Side-chain swaps in a minibinder designed against Blumeria CSEP0275

The binder covers an exposed strand edge, with its flanking loops and short helices, on CSEP0275, a putative effector protein from Blumeria. All structures and outcomes here come from computed predictions, not from measurements.

Target sequence: MLSRTKFVALASAFSSLFVVASAWPINEGATCQQDAWDGDALISIRDQNCGWRGNDYTLWNPDNLPYSRSASGSQSNEFYIRLPRSRPLESFYAGEMSNNYAVFDRNCNFAKVVYLDYSLAISGTGVDQSVVEDCERGYNPARF

Starting binder, 64 residues: MYRFDDGYYFEAYKDKDGGYVIFMYREDEEKPLVIIFIYKDDLSEEELEEVYLELYELFVERRR

Predicted complex (target, then binder):
């Protein structure tokens, strides 16, 4: 017990007590296949959509809010906010929506930006999570 | 489906692996504006309607 616990504690010392998590800082922005957003754009999206968490304990418990499917045992909620196109010039119009979503937990902590084609995610038998693809951390618009 | 009179509407689907996926649409957009994953099973219709109302307040009314 102690040797396995000491090994796990040593290997996970950065995850259990003083964790320097490998997080995706929102201020670094994101780069997807056809769009990129700098940190200010993502922060604006977060600030416009924060406050998701319910506080009415008499109607429903905040802990009954949506949970992340990808985290076994996790109690954190996730919500996906669709991002507007990142201002490509010729083929898009102002305000056109992209196929990318910024992902937040119920405390408005930014997790990532993803590509999601919801039409493939909703087949006749349910939702197929295998079509969610993570975008790249960092703002690199020159790739387009 | 649960529709508000200003063109916003919600759909919920049970995931085959448990839980629900809730989509918020605006009628002039083909793809959802907000997607929320719920890991809780067996919500009643009334419970789902309460969720839709809170989401509408949060993402539509409070944003302006």

In the starting model, the binder's fourth strand pairs with the target, L33 and I35 making backbone hydrogen bonds to target R82 and Y80. The preceding binder loop meets target R82, N99, Y101 and Y118, while F59 on the binder's helix rests against target N49, F79 and I81. Each mutant is made from and compared with the reference, the best design so far.

K31->Y alters the loop before the pairing strand, where the lysine touches target R82 and hydrogen-bonds to N99. The mutant behaves in the model as an improved binder and becomes the reference. The tyrosine keeps a backbone bond to R82 and also reaches target D117 and Y118, hydrogen-bonding to both. Its ring and hydroxyl plausibly suit this partly aromatic, partly polar patch, and a positive charge beside R82 is removed.

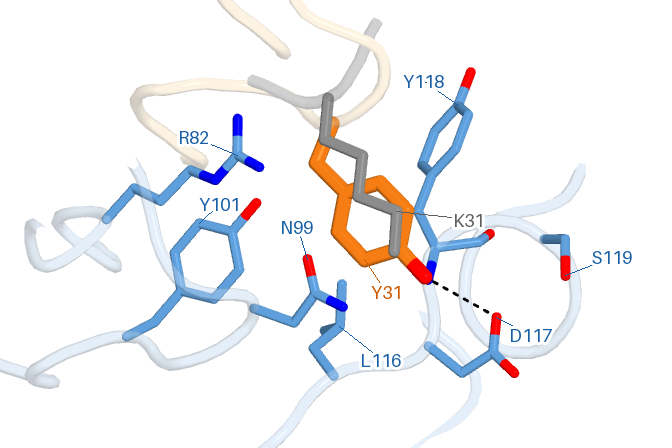
K31->Y near target R82, N99, D117 and Y118, with the old side chain gray, the new one orange and target residues blue. Each close-up shows one of several predicted models, with close polar atoms joined by dashes; the text counts only contacts that most of the models share.

Y31->E puts an acid in place of that tyrosine, which spans target R82, N99, D117 and Y118. The predicted binding call is a loss, so Y31 stays. Glutamate retains R82 and Y118 but gives up N99 and D117, perhaps because D117 repels it. Binder Y25 also loses its hold on target Y118.

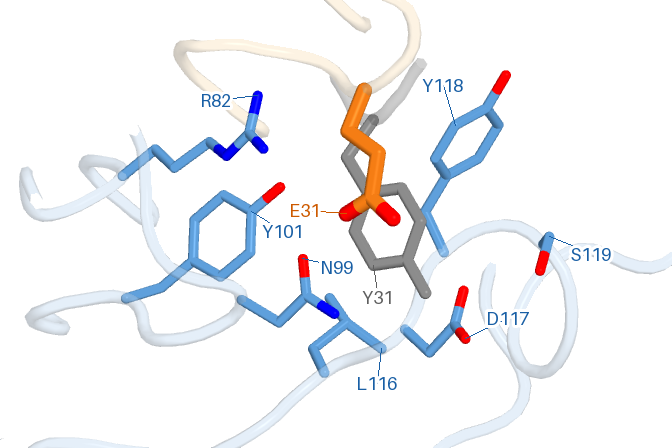
Y31->E beside target R82, N99, D117 and Y118.

F37->V shrinks a pairing-strand residue whose ring lies against target Y80 and V127. The binder is expected to bind about as tightly, and the reference stands. The pose shifts and both ring contacts disappear, but the backbone bond to target E78 survives, suggesting that the main chain matters more here.

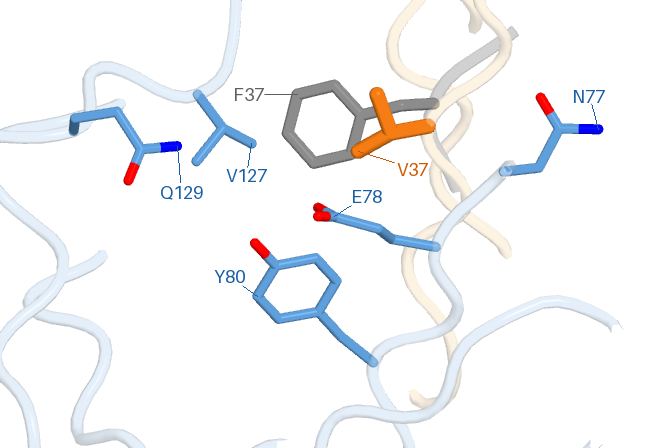
F37->V with target E78, Y80 and V127.

Y25->W enlarges a third-strand residue that touches and hydrogen-bonds to target Y118. The swap seems to diminish predicted affinity sharply and is dropped. The mutant cannot be placed reliably on the target, so no contacts explain the result, although the bulky indole may simply not fit.

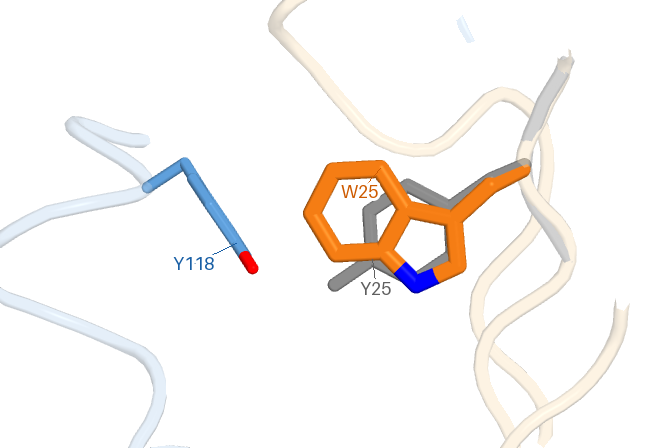
Y25->W overlaid on the reference pose, next to target Y118.

K14->G, K16->R, P32->V and Y39->F come together. K14, in the second strand, and K16, in a loop, only graze the target around T125. In other loops, P32 meets target Y101 and Y118, and Y39 touches target S76. By prediction, the set probably impairs binding severely, and it is discarded. No dependable bound arrangement emerges. Adding a strand glycine or removing a loop proline could loosen the binder, but no single swap can be blamed.

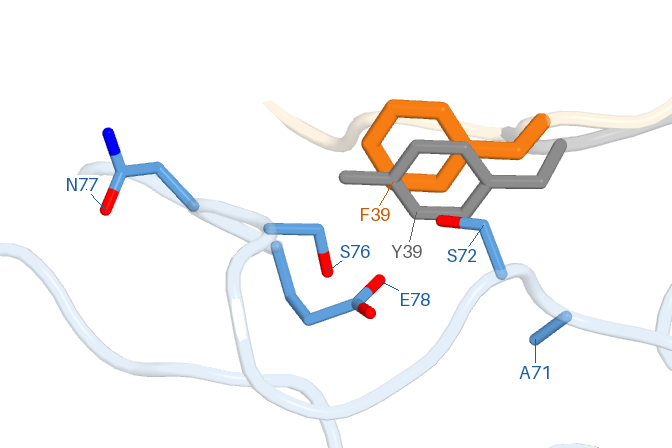
Y39->F overlaid on the reference pose, near target S76, N77 and E78.

Y25->R exchanges the tyrosine bonded to target Y118 for a flexible, charged residue. Probably, this leaves the modelled binder holding the target just as tightly, and Y25 is retained. Arginine only brushes target I122, so the tyrosine's bond to Y118 appears dispensable.

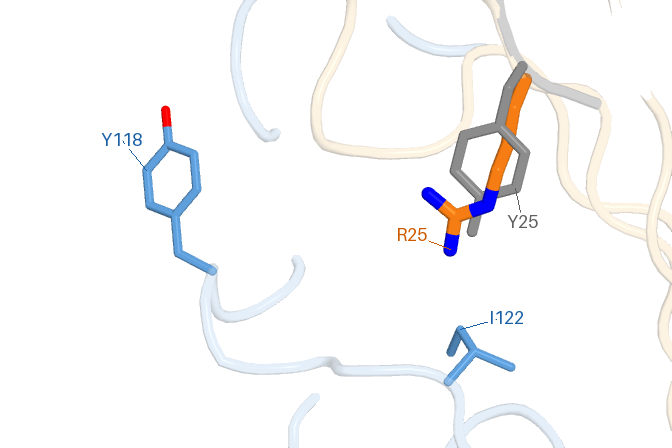
Y25->R with target Y118 and I122.

R63->K changes a residue just past the binder's helix that hydrogen-bonds to target N49. This variant is predicted to be an improved binder and becomes the reference. Lysine keeps the bond and also lies against target Q48 and N49. Its slimmer tip may settle more easily beside these amide side chains.

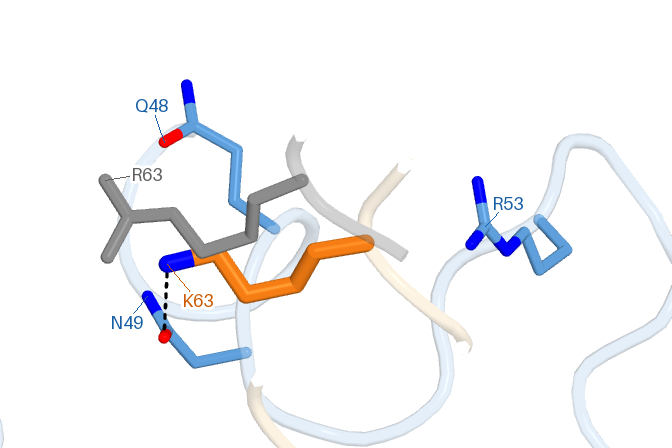
R63->K near target Q48, N49 and R53.

I38->L alters a pairing-strand residue in contact with target Y67. The computed binding call is a gain, and the swap is carried forward. Leucine instead meets target W60 and P62, while binder K40 leaves Y67 for target P62, R69 and a salt bridge with target D63. Moving the side-chain branch farther from the backbone likely gives a better fit against the tryptophan.

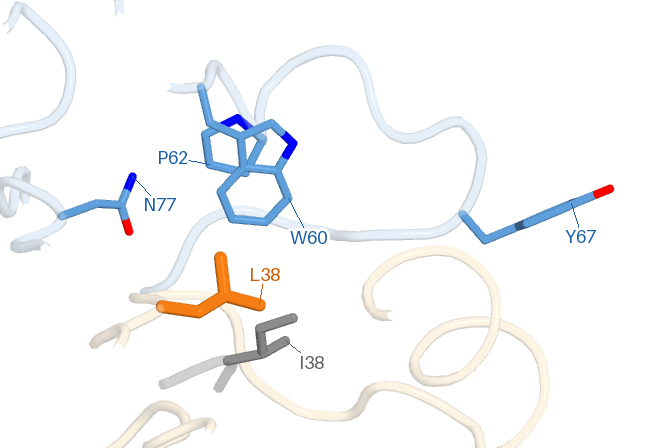
I38->L among target W60, P62, Y67 and N77.

Y13->K replaces a second-strand tyrosine that has no lasting target contact. With it, the binder is expected to bind just as tightly, and the swap is not kept. Lysine bonds to the backbone of target S123 and touches G124, but the pose moves and contacts with target N99, F79 and P62 lapse. Gains and losses may cancel.

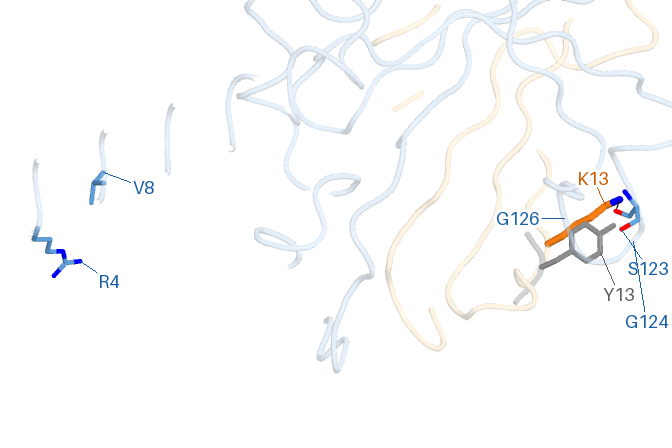
Y13->K near target S123, G124 and G126.

F23->W, Y31->L, L33->W and E54->M span the binder's sheet, loop and helix. In the reference, F23 touches target F7, Y31 touches target R82, N99 and Y118, L33 lies on target M97, and E54 hydrogen-bonds to target W60. The combination seems to diminish modelled affinity and is set aside. In a shifted pose, W23 finds target V127 and M54 finds target L59 and L65, but the N99 and M97 contacts go, as do several with W60. Withdrawal from W60 may contribute, though the swaps are not separated.

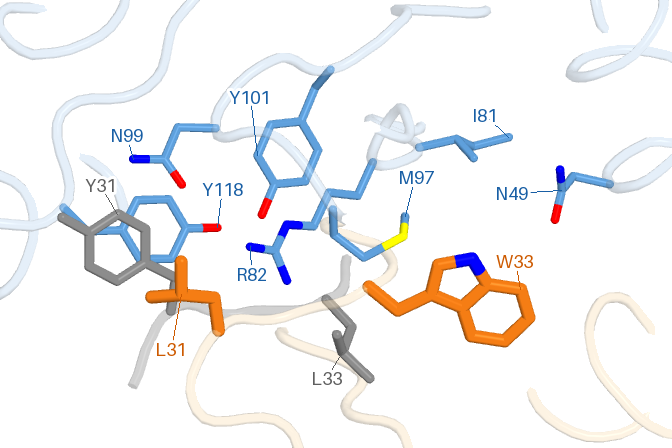
Y31->L and L33->W with target R82, M97, N99 and Y118.

K16->S shortens a loop residue with no consistent partner on the target. It probably makes no difference to predicted binding, and the reference is unchanged. Serine finds no partner either, as would suit a solvent-facing position.

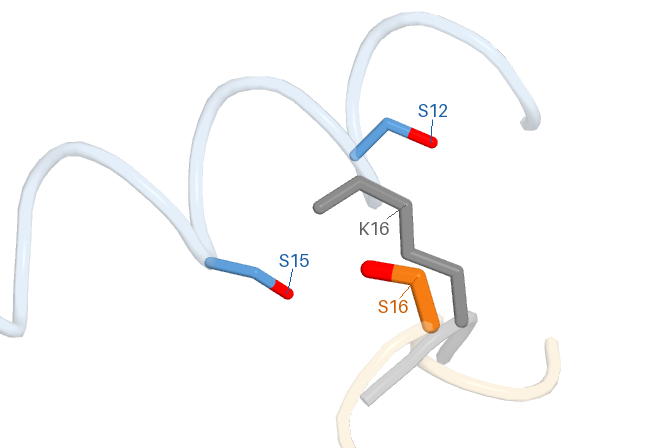
K16->S with target S12 and S15.

P32->N replaces the loop proline that rests on target Y118 and accepts a backbone hydrogen bond from target Y101. In the model, this probably leaves the binder binding far less tightly, so P32 stays. Asparagine makes no stable contact, the pose moves, and binder E29 and Y31 lose their bonds to target R82. The rigid proline ring likely holds the loop in shape for these interactions.

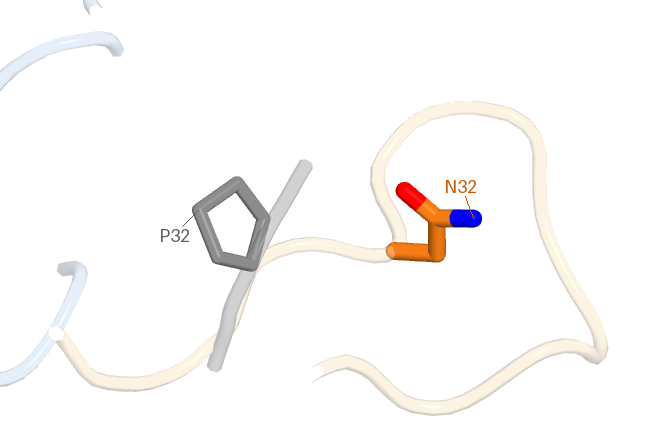
P32->N with the old binder laid onto the new pose and no target residue near enough to draw.

F23->L, I36->V, F37->K and Y39->K fall mostly along the pairing strand and the loop after it. Beforehand, F23 touches target F7, I36 touches target F79, F37 lies on target F14, E78 and Y80, and Y39 covers target Q75 to N77. The mutant behaves computationally as an improved binder, and all four swaps enter the reference. K37 forms a salt bridge with target E78 while still lying along Y80, V36 keeps target F79, K39 keeps a backbone bond to target N77, and L23 has no regular contact. The new charge pair may help, but its share is not isolated.

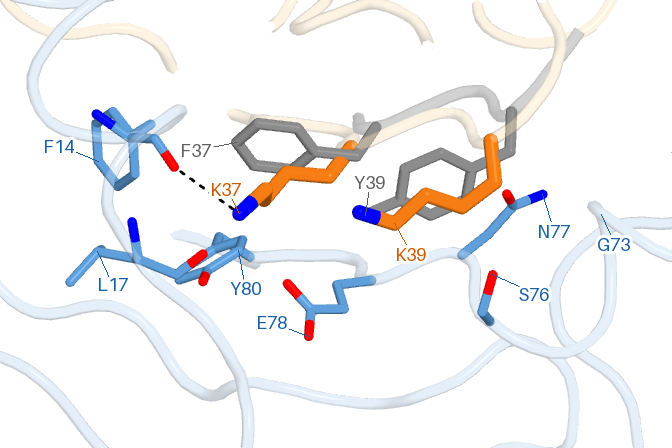
F37->K and Y39->K near target S76, N77, E78 and Y80.

Y25->F removes the hydroxyl from a residue that, in this reference, no longer has a persistent target contact. The predicted binding call is no change, and the swap is not adopted. Phenylalanine touches target L2, apparently to little effect.

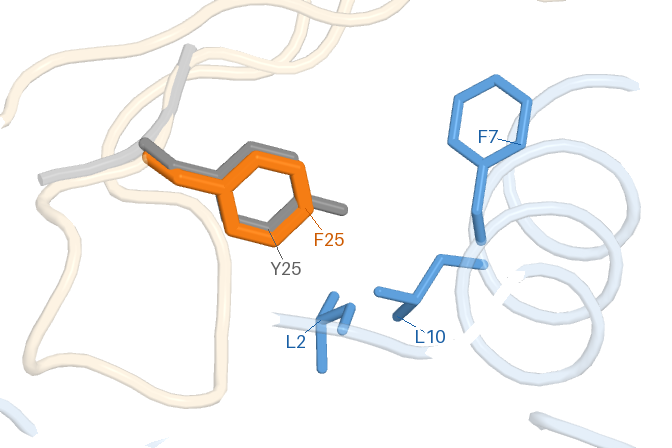
Y25->F with target L2, F7 and L10.

K16->Y, V21->M, I35->V and L38->I are combined. K16 and third-strand V21 lack stable partners, whereas I35 sits on target Y80 and Y101, and L38 on target W60. With these swaps, the binder is expected to bind less tightly, and none is kept. The pose shifts: M21 reaches target A121 and V127, V35 trades target Y101 for L116, I38 loses target W60, and binder K37 loses its salt bridge. Reversing the earlier leucine swap is a plausible cause, though the others may contribute.

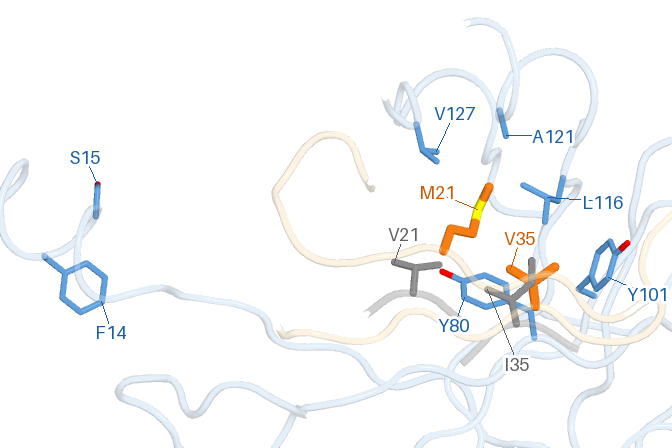
I35->V and V21->M with target Y80, Y101, L116, A121 and V127.

Y31->N puts a small amide where the ring touches target R82, N99 and Y118. It seems to leave predicted affinity intact, and Y31 remains. Asparagine keeps the backbone bond to R82 and hydrogen-bonds to N99 and the backbone of target S119. Taken with lysine and glutamate, this suggests that an uncharged hydrogen-bonding group matters more here than a ring.

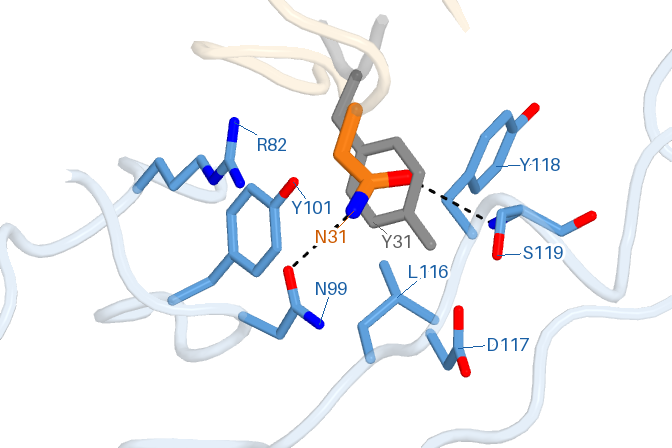
Y31->N beside target R82, N99, Y118 and S119.

K37->Y replaces the lysine that pairs with target E78 and lies along Y80. It probably makes no difference to computed binding, so K37 stays. Tyrosine keeps the backbone bond, touches both residues and adds a hydrogen bond to target Q129. The salt bridge therefore appears replaceable.

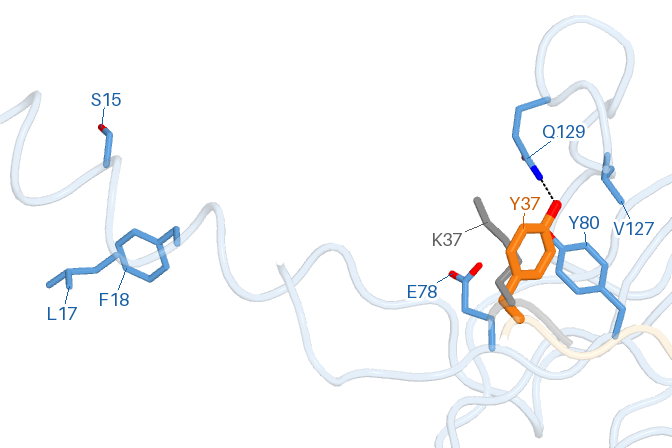
K37->Y with target E78, Y80 and Q129.

The best design overall carries F23->L, K31->Y, I36->V, F37->K, I38->L, Y39->K and R63->K. It is predicted to bind far better than the starting binder, and its interface is modelled with confidence.

Final binder: MYRFDDGYYFEAYKDKDGGYVILMYREDEEYPLVIVKLKKDDLSEEELEEVYLELYELFVERKR

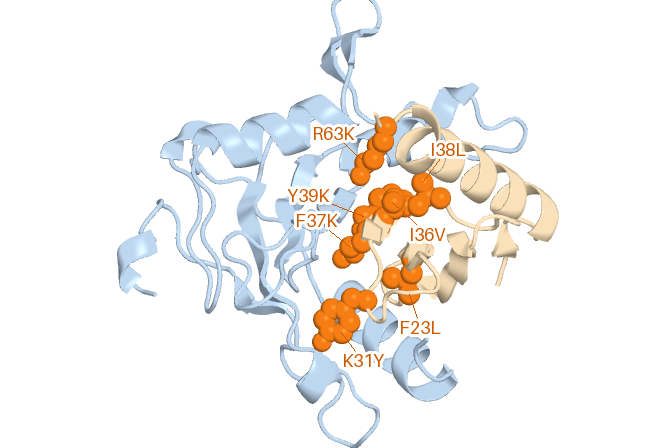
The final complex, with the target pale blue, the binder pale orange and side chains that differ from the start as orange spheres.

The predictions favor a binder whose residues 33 to 37 pair as a strand with target E78 to R82, with aliphatic side chains at 33 to 36 covering target M97, I81, Y80, Y101 and F79. Binder position 37 is tolerant, accepting several kinds of side chain while its backbone bond persists. In the preceding loop, the models favor proline at 32, an uncharged hydrogen-bonding residue such as tyrosine or asparagine at 31, and retain E29 opposite target R82.

On the other flank, they favor leucine over isoleucine at binder position 38, where it joins helix residues V51, E54, L55 and L58 around target W60, with binder F59 covering target F79 and I81. Lysine is preferred to arginine at binder position 63, although it is not among the final model's contacts. The predictions argue against losing P32, placing glutamate at 31 or tryptophan at 25, and combining swaps that gain peripheral contacts while pulling away from target W60.